Designing a minibinder against a bacterial acyltransferase

A single tryptophan stands out at this site on a bacterial acyltransferase, among strands rich in isoleucine and valine and loops rich in glycine. The binder is a 73-residue miniprotein. All structures and binding effects described here are computed, and none has been tested by experiment.

Target sequence: MGPISIGSGTLITGYVSVTDIEHAYHAIDVPILEQPSVWKETRIGRNCFLGMGARVQAGTILGDGCIVGANAVVRGEFPPYSVIVGAPGRVVKRYTPESGTWQRVASTHSIESSS

Starting binder: QNLPLKRRTLTFIPRMSKEEVIEVIRKFSKDSEIRQEILDALDKDESDKFQLAYDKDGNLFVVLNSGKILQIR

Backbone model:
Amino acid sequence: MGPISIGSGTLITGYVSVTDIEHAYHAIDVPILEQPSVWKETRIGRNCFLGMGARVQAGTILGDGCIVGANAVVRGEFPPYSVIVGAPGRVVKRYTPESGTWQRVASTHSIESSS
Amino acid sequence: QNLPLKRRTLTFIPRMSKEEVIEVIRKFSKDSEIRQEILDALDKDESDKFQLAYDKDGNLFVVLNSGKILQIR
Repeated sequence: MGPISIGSGTLITGYVSVTDIEHAYHAIDVPILEQPSVWKETRIGRNCFLGMGARVQAGTILGDGCIVGANAVVRGEFPPYSVIVGAPGRVVKRYTPESGTWQRVASTHSIESSS
Repeated sequence: QNLPLKRRTLTFIPRMSKEEVIEVIRKFSKDSEIRQEILDALDKDESDKFQLAYDKDGNLFVVLNSGKILQIR
């Protein structure tokens, strides 16, 4: 399998970036350019939508049917049928088989102001 | 320990018409057999718009509706 995979039917709009590598930065006394790159497989599922300008960072696993909002910055694993927005990307809705509908995800962080 | 393929970041260009993508393929593909394979793949795809991407080294890619990524070369 290649380092970046994209499932069938997935729509990726303009100015989206999908990456499978990031630069190490942990050694504070070593120039960034001299620190190694770290490869992390990035997988985007089937029938996803990635909004304009979204940044899919190294190591991201998007399940099938995910919706990524414009300009979102996503990292990590997201279950199928998630709506993900913001930077850092957070799930705000999910489709659940039990309800048969898209449900808002409760978030304790939504009360904090961000700018 | 095989190194992964060398696509470190793919940056997507706004979706283009099939005709526009064909022009890009004809202009930038240098291998006639590979060019024809990509053109044939476009003809089989039902989409009326296609996704192009590039990496940091300037390599161009066509992303098909199937999710298959083909390098224009």

The binder's first strand pairs with the target's backbone at Tyr15, Val16 and Val18, while its loops and second strand make further contacts around that pairing. Each variant is compared with the template, the best design up to that point. Mutations always refer to the binder.

The first variant is Arg8Trp + Arg15Tyr. Binder Arg8 hydrogen-bonds through its backbone to target Thr19 and Asp20, and binder Arg15 rests against target Leu11. Predicted binding is much weaker, and the model finds no reliable docking arrangement. These loops may accommodate flexible, charged side chains better than rigid rings, though either mutation could be responsible.

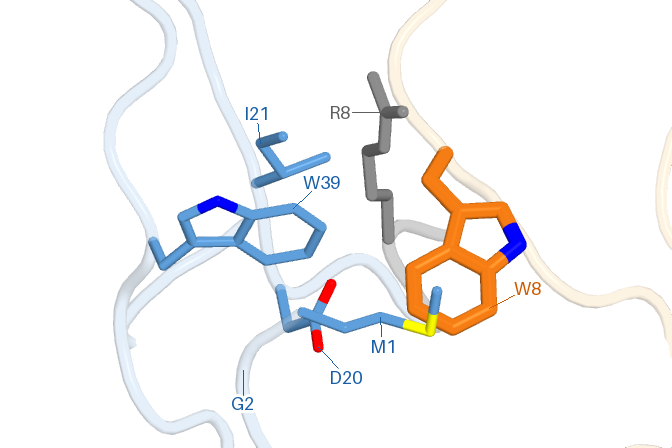
Arg8Trp near target Asp20, Ile21 and Trp39, with the old side chain in gray, the new one in orange and target residues in blue. Here and below, any dashes link polar atoms that lie close in one sampled model; the discussion ignores those that don't recur across predictions.

Leu5Arg + Arg8Gly + Leu10Phe + Phe12Trp reaches into the paired strand, where Leu10 touches target Ile4 and Phe12 lies on target Ile12, Val16 and Val18. Arg8 bonds as above, and Leu5 only grazes the target. The combination is predicted to diminish binding, and its placement is uncertain. Enlarging two neighboring hydrophobic side chains could push the strands apart, although the loop mutations may also contribute.

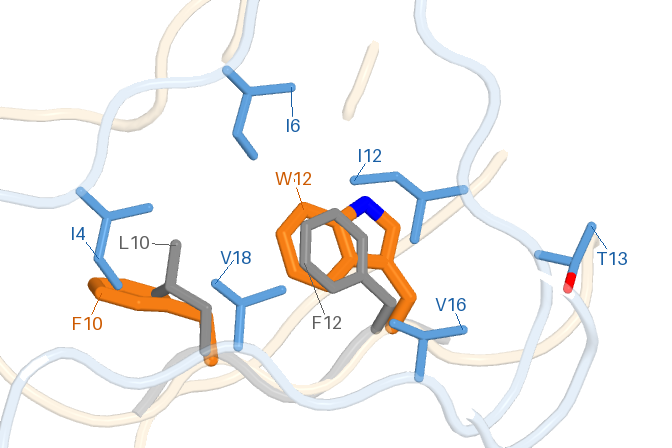
Phe12Trp and Leu10Phe with target Ile4, Ile6, Ile12, Val16 and Val18.

In Leu10Ile + Gly67Glu, the leucine that meets target Ile4 becomes its branched isomer, and a glycine skirting target Ile6, Gly7 and Ser8 gains an acidic side chain. Predicted binding is far weaker, with no dependable pose. Glutamate may find too little room beside that target loop, but its effect cannot be separated from that of the isoleucine.

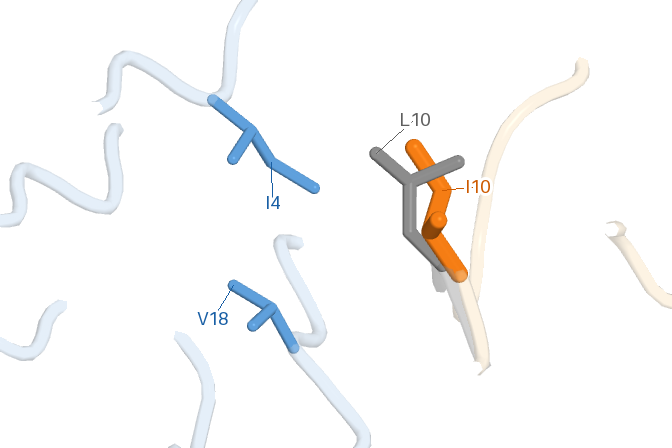
Leu10Ile with target Ile4 and Val18.

Arg15Ile + Ser66Asp replaces the arginine on target Leu11 and a serine that brushes target residues 6 to 8. Predicted binding is about the same. Ile15 makes only glancing contact with Leu11, as Asp66 does with Ile6 and Ser8. Both positions seem to tolerate some change in chemistry.

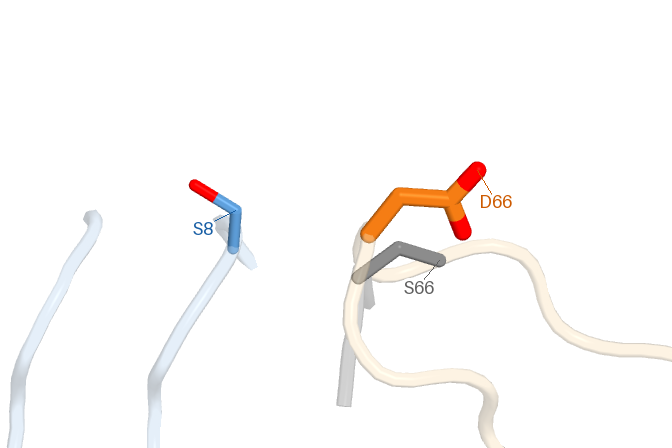
Ser66Asp beside target Ser8.

Val24Ile adds a methylene group in the binder's first helix, at a position with no lasting target contact. It leaves predicted binding essentially unchanged. Ile24 also stays off the target, and although binder Ile69 now packs against target Ile6, that brings no evident benefit. The starting design remains the template.

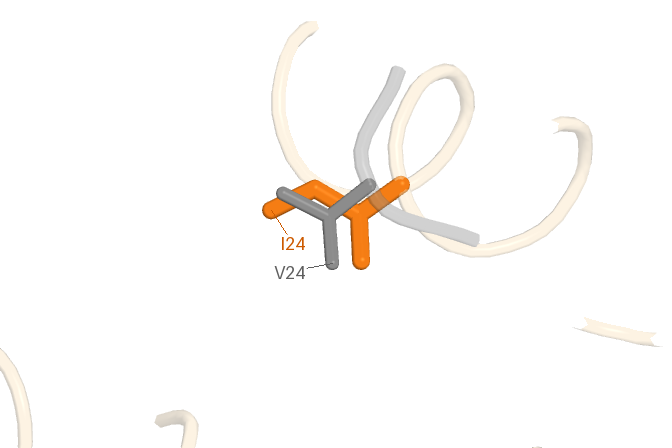
Val24Ile, with no target residue near enough to draw.

Gln51Asn shortens a side chain on the second strand that packs against target Ile12 and hydrogen-bonds to its backbone. The mutation is predicted to boost binding, and this variant becomes the template. Asn51 keeps both interactions, so the contacts alone do not explain the gain. A shorter amide has fewer rotatable bonds and may hold the same hydrogen bond at a lower entropic cost.

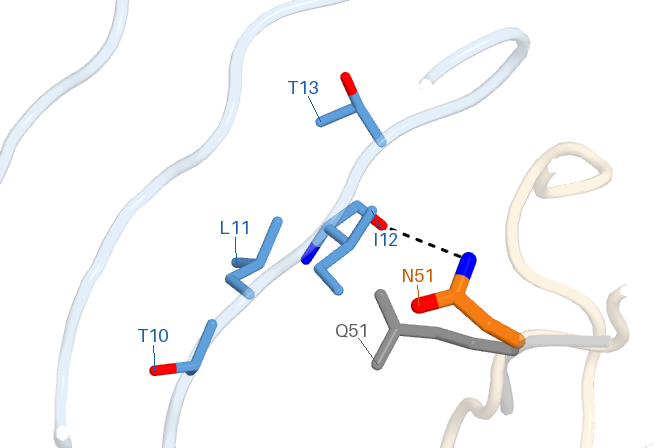
Gln51Asn with target Leu11, Ile12 and Thr13.

Next comes Phe12Tyr + Asn65Phe. In the new template Phe12 touches target Ile6 as well as Ile12, Val16 and Val18, while Asn65 forms a backbone hydrogen bond with target Gly9. Predicted binding is much weaker, and the binder has no well-defined position. Tyrosine would bring a hydroxyl into a hydrocarbon patch, and phenylalanine might disturb the loop that meets Gly9. Either could account for the loss.

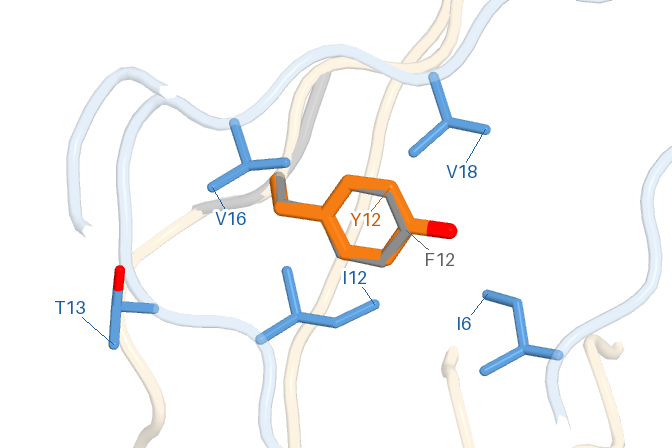
Phe12Tyr among target Ile6, Ile12, Val16 and Val18.

Thr9Leu + Phe12Met + Ser66Asn + Gly67Val alters Thr9, which packs on and hydrogen-bonds to target Thr19, Phe12 in its hydrophobic patch, and the two residues skimming target residues 6 to 8. Together they are predicted to diminish binding sharply. No trustworthy pose emerges. Losing a hydroxyl and an aromatic ring while adding bulk at position 67 offers several possible causes.

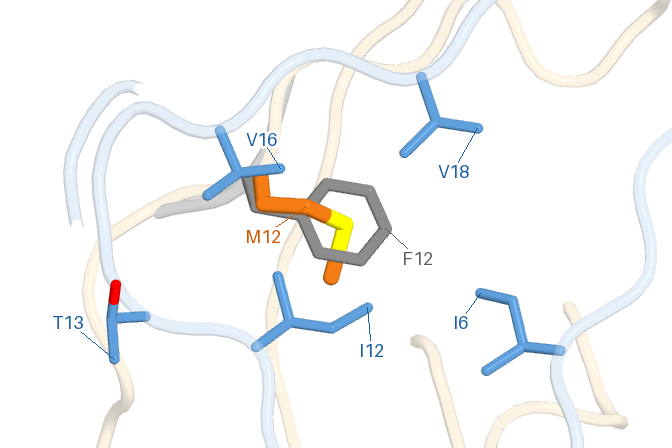
Phe12Met, with the variant laid onto the earlier design's pose, among target Ile6, Ile12, Val16 and Val18.

Thr9Ile on its own keeps the branched shape of the threonine facing target Thr19 but removes its hydroxyl. Predicted binding is weaker. Ile9 still packs against Thr19, yet the hydrogen bond is gone, along with the one from the backbone of binder Arg8 to Thr19. The hydroxyl probably helps align this end of the strand, which hydrophobic contact alone does not do.

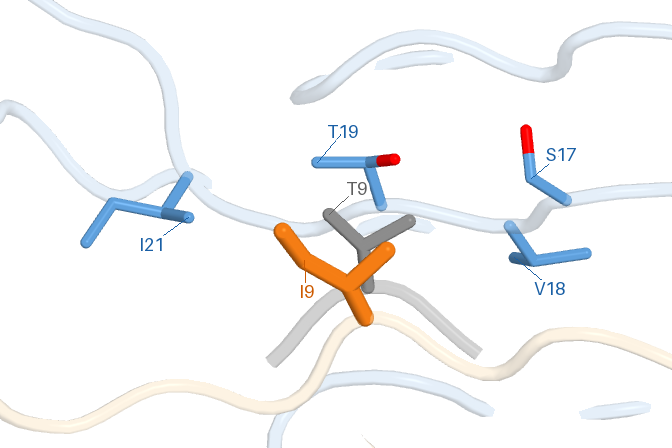
Thr9Ile with target Ser17, Val18, Thr19 and Ile21.

Pro4Ile + Gly67His pairs a proline that has no regular target contact with the glycine beside target Ile6, Gly7 and Ser8. The pair is predicted to diminish binding greatly, and the model cannot place the binder with confidence. Since position 4 lies off the interface, crowding by the histidine is the more direct explanation, though removing proline could also change the loop's shape.

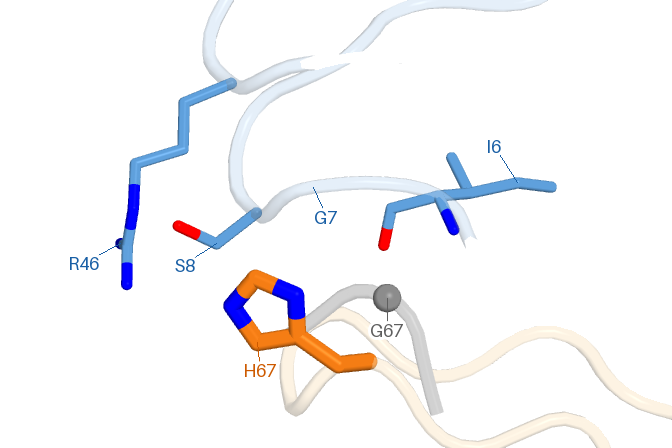
Gly67His near target Ile6, Gly7, Ser8 and Arg46.

The mutations Arg7Met + Ile13Tyr + Arg15Phe + Asn51Ile are spread across the site. Arg7 lies against target Ile21 and Trp39, Ile13 grazes target Gly14, Arg15 meets target Leu11, and Asn51 bonds to the backbone of target Ile12. Predicted binding is far weaker, without a settled pose. Isoleucine cannot make the side-chain hydrogen bond of Asn51, a plausible cause among four simultaneous changes.

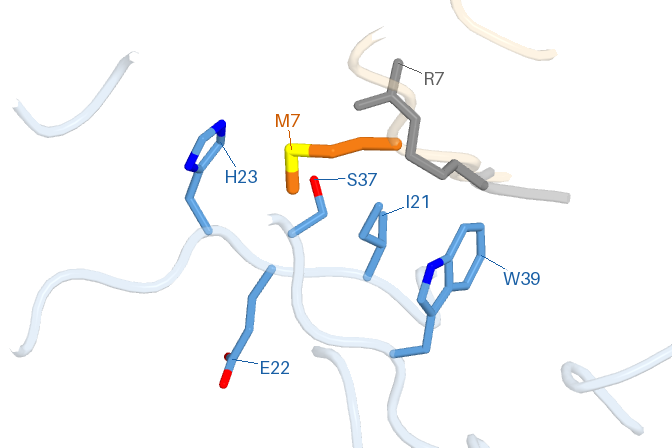
Arg7Met, with the variant laid onto the earlier design's pose, near target Ile21 and Trp39.

Thr9Val + Leu10Ile changes the adjacent strand residues that contact target Thr19 and Ile4. Here predicted binding is weaker. Ile10 preserves the packing on Ile4 and the backbone bond to target Val18. Val9 touches Thr19, but both hydrogen bonds to that residue disappear, and binder Asn51 no longer packs on target Ile12. Valine is nearly the same shape as threonine, so the resemblance to Thr9Ile again points to the hydroxyl.

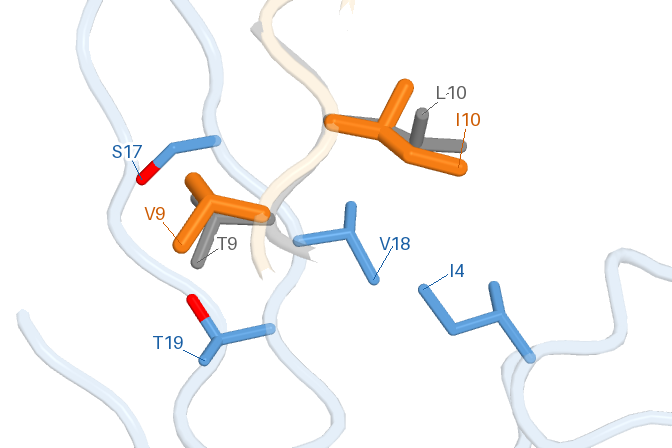
Leu10Ile and Thr9Val with target Ile4, Ser17, Val18 and Thr19.

In Pro4Gly + Arg7Gln + Phe12Met + Phe61Leu, two of the original residues engage the target: Arg7 at Ile21 and Trp39, and Phe12 at Ile6, Ile12, Val16 and Val18. The set is predicted to diminish binding. Gln7 retains arginine's contacts, and positions 4 and 61 stay off the interface. Met12 keeps the backbone pairing but packs only on Ile12 and Val16, suggesting that it covers the patch less fully than a ring does. Changes within the binder's fold may also matter.

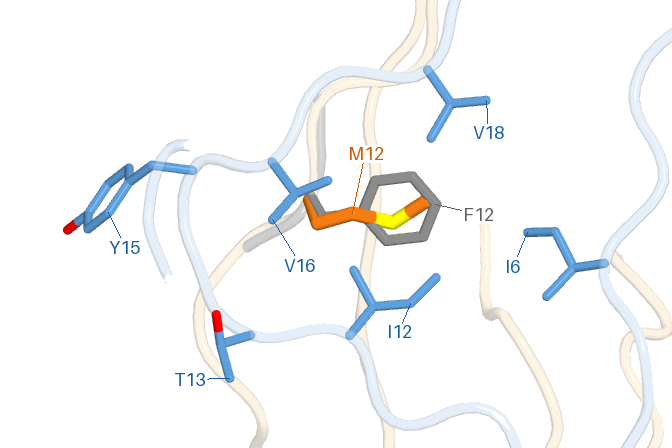
Phe12Met with target Ile6, Ile12, Tyr15, Val16 and Val18.

Asn51Tyr + Asn65Arg replaces the two asparagines that bond to the target's backbone at Ile12 and Gly9. Predicted binding is much weaker, and the docking is unresolved. Tyrosine is unlikely to reproduce the short reach of the amide at position 51. The bond at position 65 uses the binder's backbone, so arginine would have to disturb it indirectly.

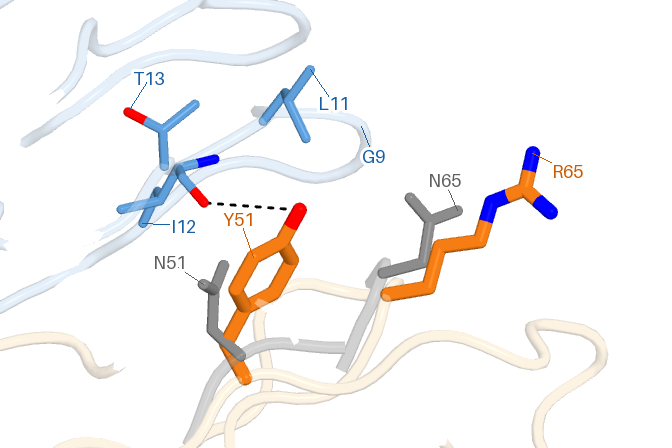
Asn51Tyr and Asn65Arg with target Gly9, Leu11, Ile12 and Thr13.

Arg7Gly + Ile13Tyr removes the side chain lying on target Ile21 and Trp39 and enlarges one that just reaches target Gly14. Predicted binding is stronger, and both mutations enter the template. The backbone of Gly7 hydrogen-bonds to target Asp20, Tyr13 only skims target Thr13 and Gly14, and binder Phe12 loses its contact with target Ile6. Glycine may let the loop settle closer to Asp20, although the pair shares the credit in this comparison.

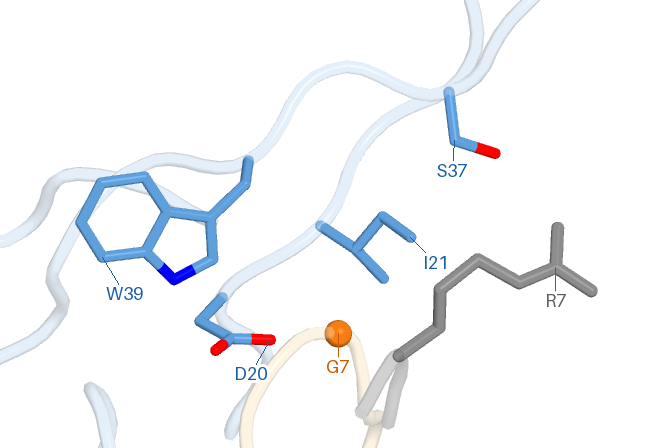
Arg7Gly near target Asp20, Ile21 and Trp39.

Of the residues changed in Lys6Arg + Ser47Lys + Lys56Gln + Lys68Gln, only Lys6 has a steady target contact, against Trp39. The combination is predicted to boost binding, and all four mutations are carried forward. Arg6 also packs on Trp39, while the other three remain off the interface. A flat guanidinium group can stack well on an indole ring, but the contacts are unchanged, and the distant mutations could contribute through charge or stability.

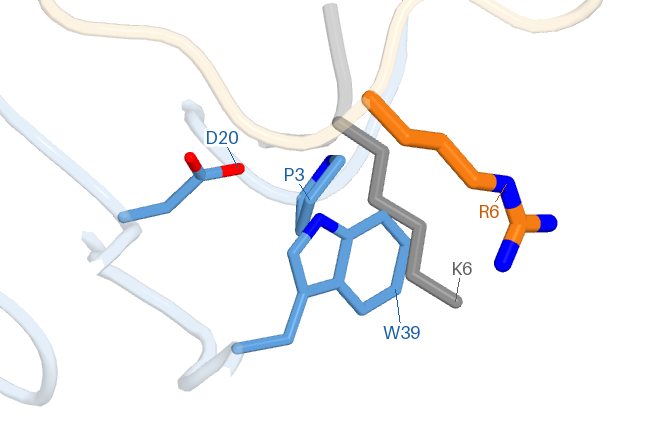
Lys6Arg with target Pro3, Asp20 and Trp39.

Gly7Arg restores the original residue where glycine, in the current template, only lightly touches target Asp20, Ile21 and Trp39. With this reversal, predicted binding is weaker. Arg7 regains its packing on Ile21 and Trp39, so added contact does not guarantee a gain. The single change shows that glycine is preferred over arginine in this setting, perhaps because it frees the loop's backbone or leaves room for Arg6.

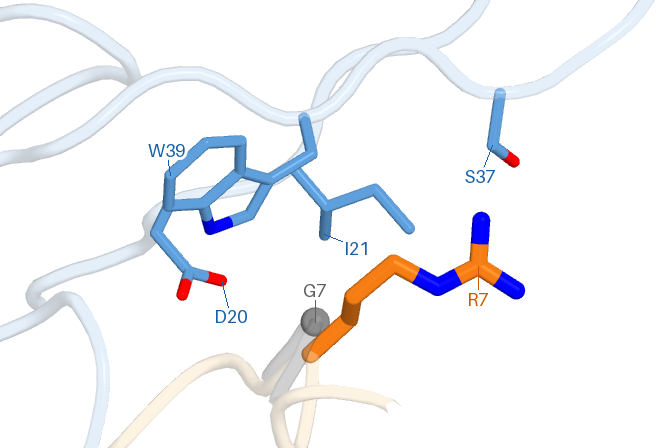
Gly7Arg near target Asp20, Ile21 and Trp39.

Gly7Leu + Phe12Tyr + Tyr13Leu + Gly67Tyr changes Phe12, on target Ile12, Val16 and Val18, and three residues in light contact: Gly7 near Asp20, Tyr13 near Gly14 and Gly67 near Ser8. It is predicted to diminish binding severely, leaving no credible pose. Filling both glycine positions and adding a hydroxyl at position 12 echoes earlier losses, though no one mutation can be blamed.

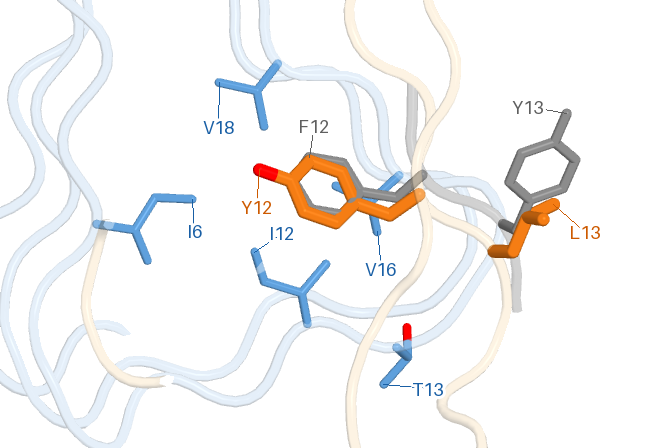
Phe12Tyr and Tyr13Leu with target Ile6, Ile12, Thr13, Val16 and Val18.

The best design overall is the template carrying Lys6Arg + Arg7Gly + Ile13Tyr + Ser47Lys + Gln51Asn + Lys56Gln + Lys68Gln. Its predicted binding is much stronger than that of the starting design, and its interface is modeled with confidence.

Final binder: QNLPLRGRTLTFYPRMSKEEVIEVIRKFSKDSEIRQEILDALDKDEKDKFNLAYDQDGNLFVVLNSGQILQIR

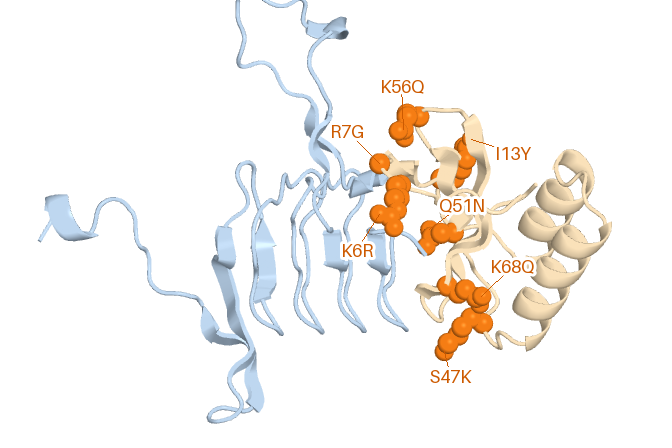
The final complex, with the target in pale blue, the binder in pale orange and side chains that differ from the start as orange spheres.

The predictions favor a binder that pairs backbone to backbone with target Tyr15, Val16, Val18 and Asp20, through binder positions 12, 10 and 8. Along that stretch they favor threonine at 9 to hydrogen-bond with target Thr19, leucine at 10 against target Ile4, and phenylalanine at 12 over target Ile12, Val16 and Val18. A short amide at 51 suits the backbone of target Ile12. Near target Trp39, the preferred loop has glycine at 7 and arginine at 6, the latter supported only as part of a group. The best design also rests Pro14 on target Gly14 and Tyr15, Arg15 on target Leu11, and Ile69 on target Met1 and Ile6, and bonds the backbone of Asn65 to target Gly9.

The clearest things to avoid are a purely hydrophobic residue at 9 and a return to arginine at 7. Replacing Phe12, Asn65 or Gly67, or putting a bulky hydrophobic residue at 51, accompanies weaker predicted binding every time, though always alongside other mutations. Overall, the predictions favor compact side chains near the target's backbone and hydrophobic ones sized to fit its isoleucine and valine patch.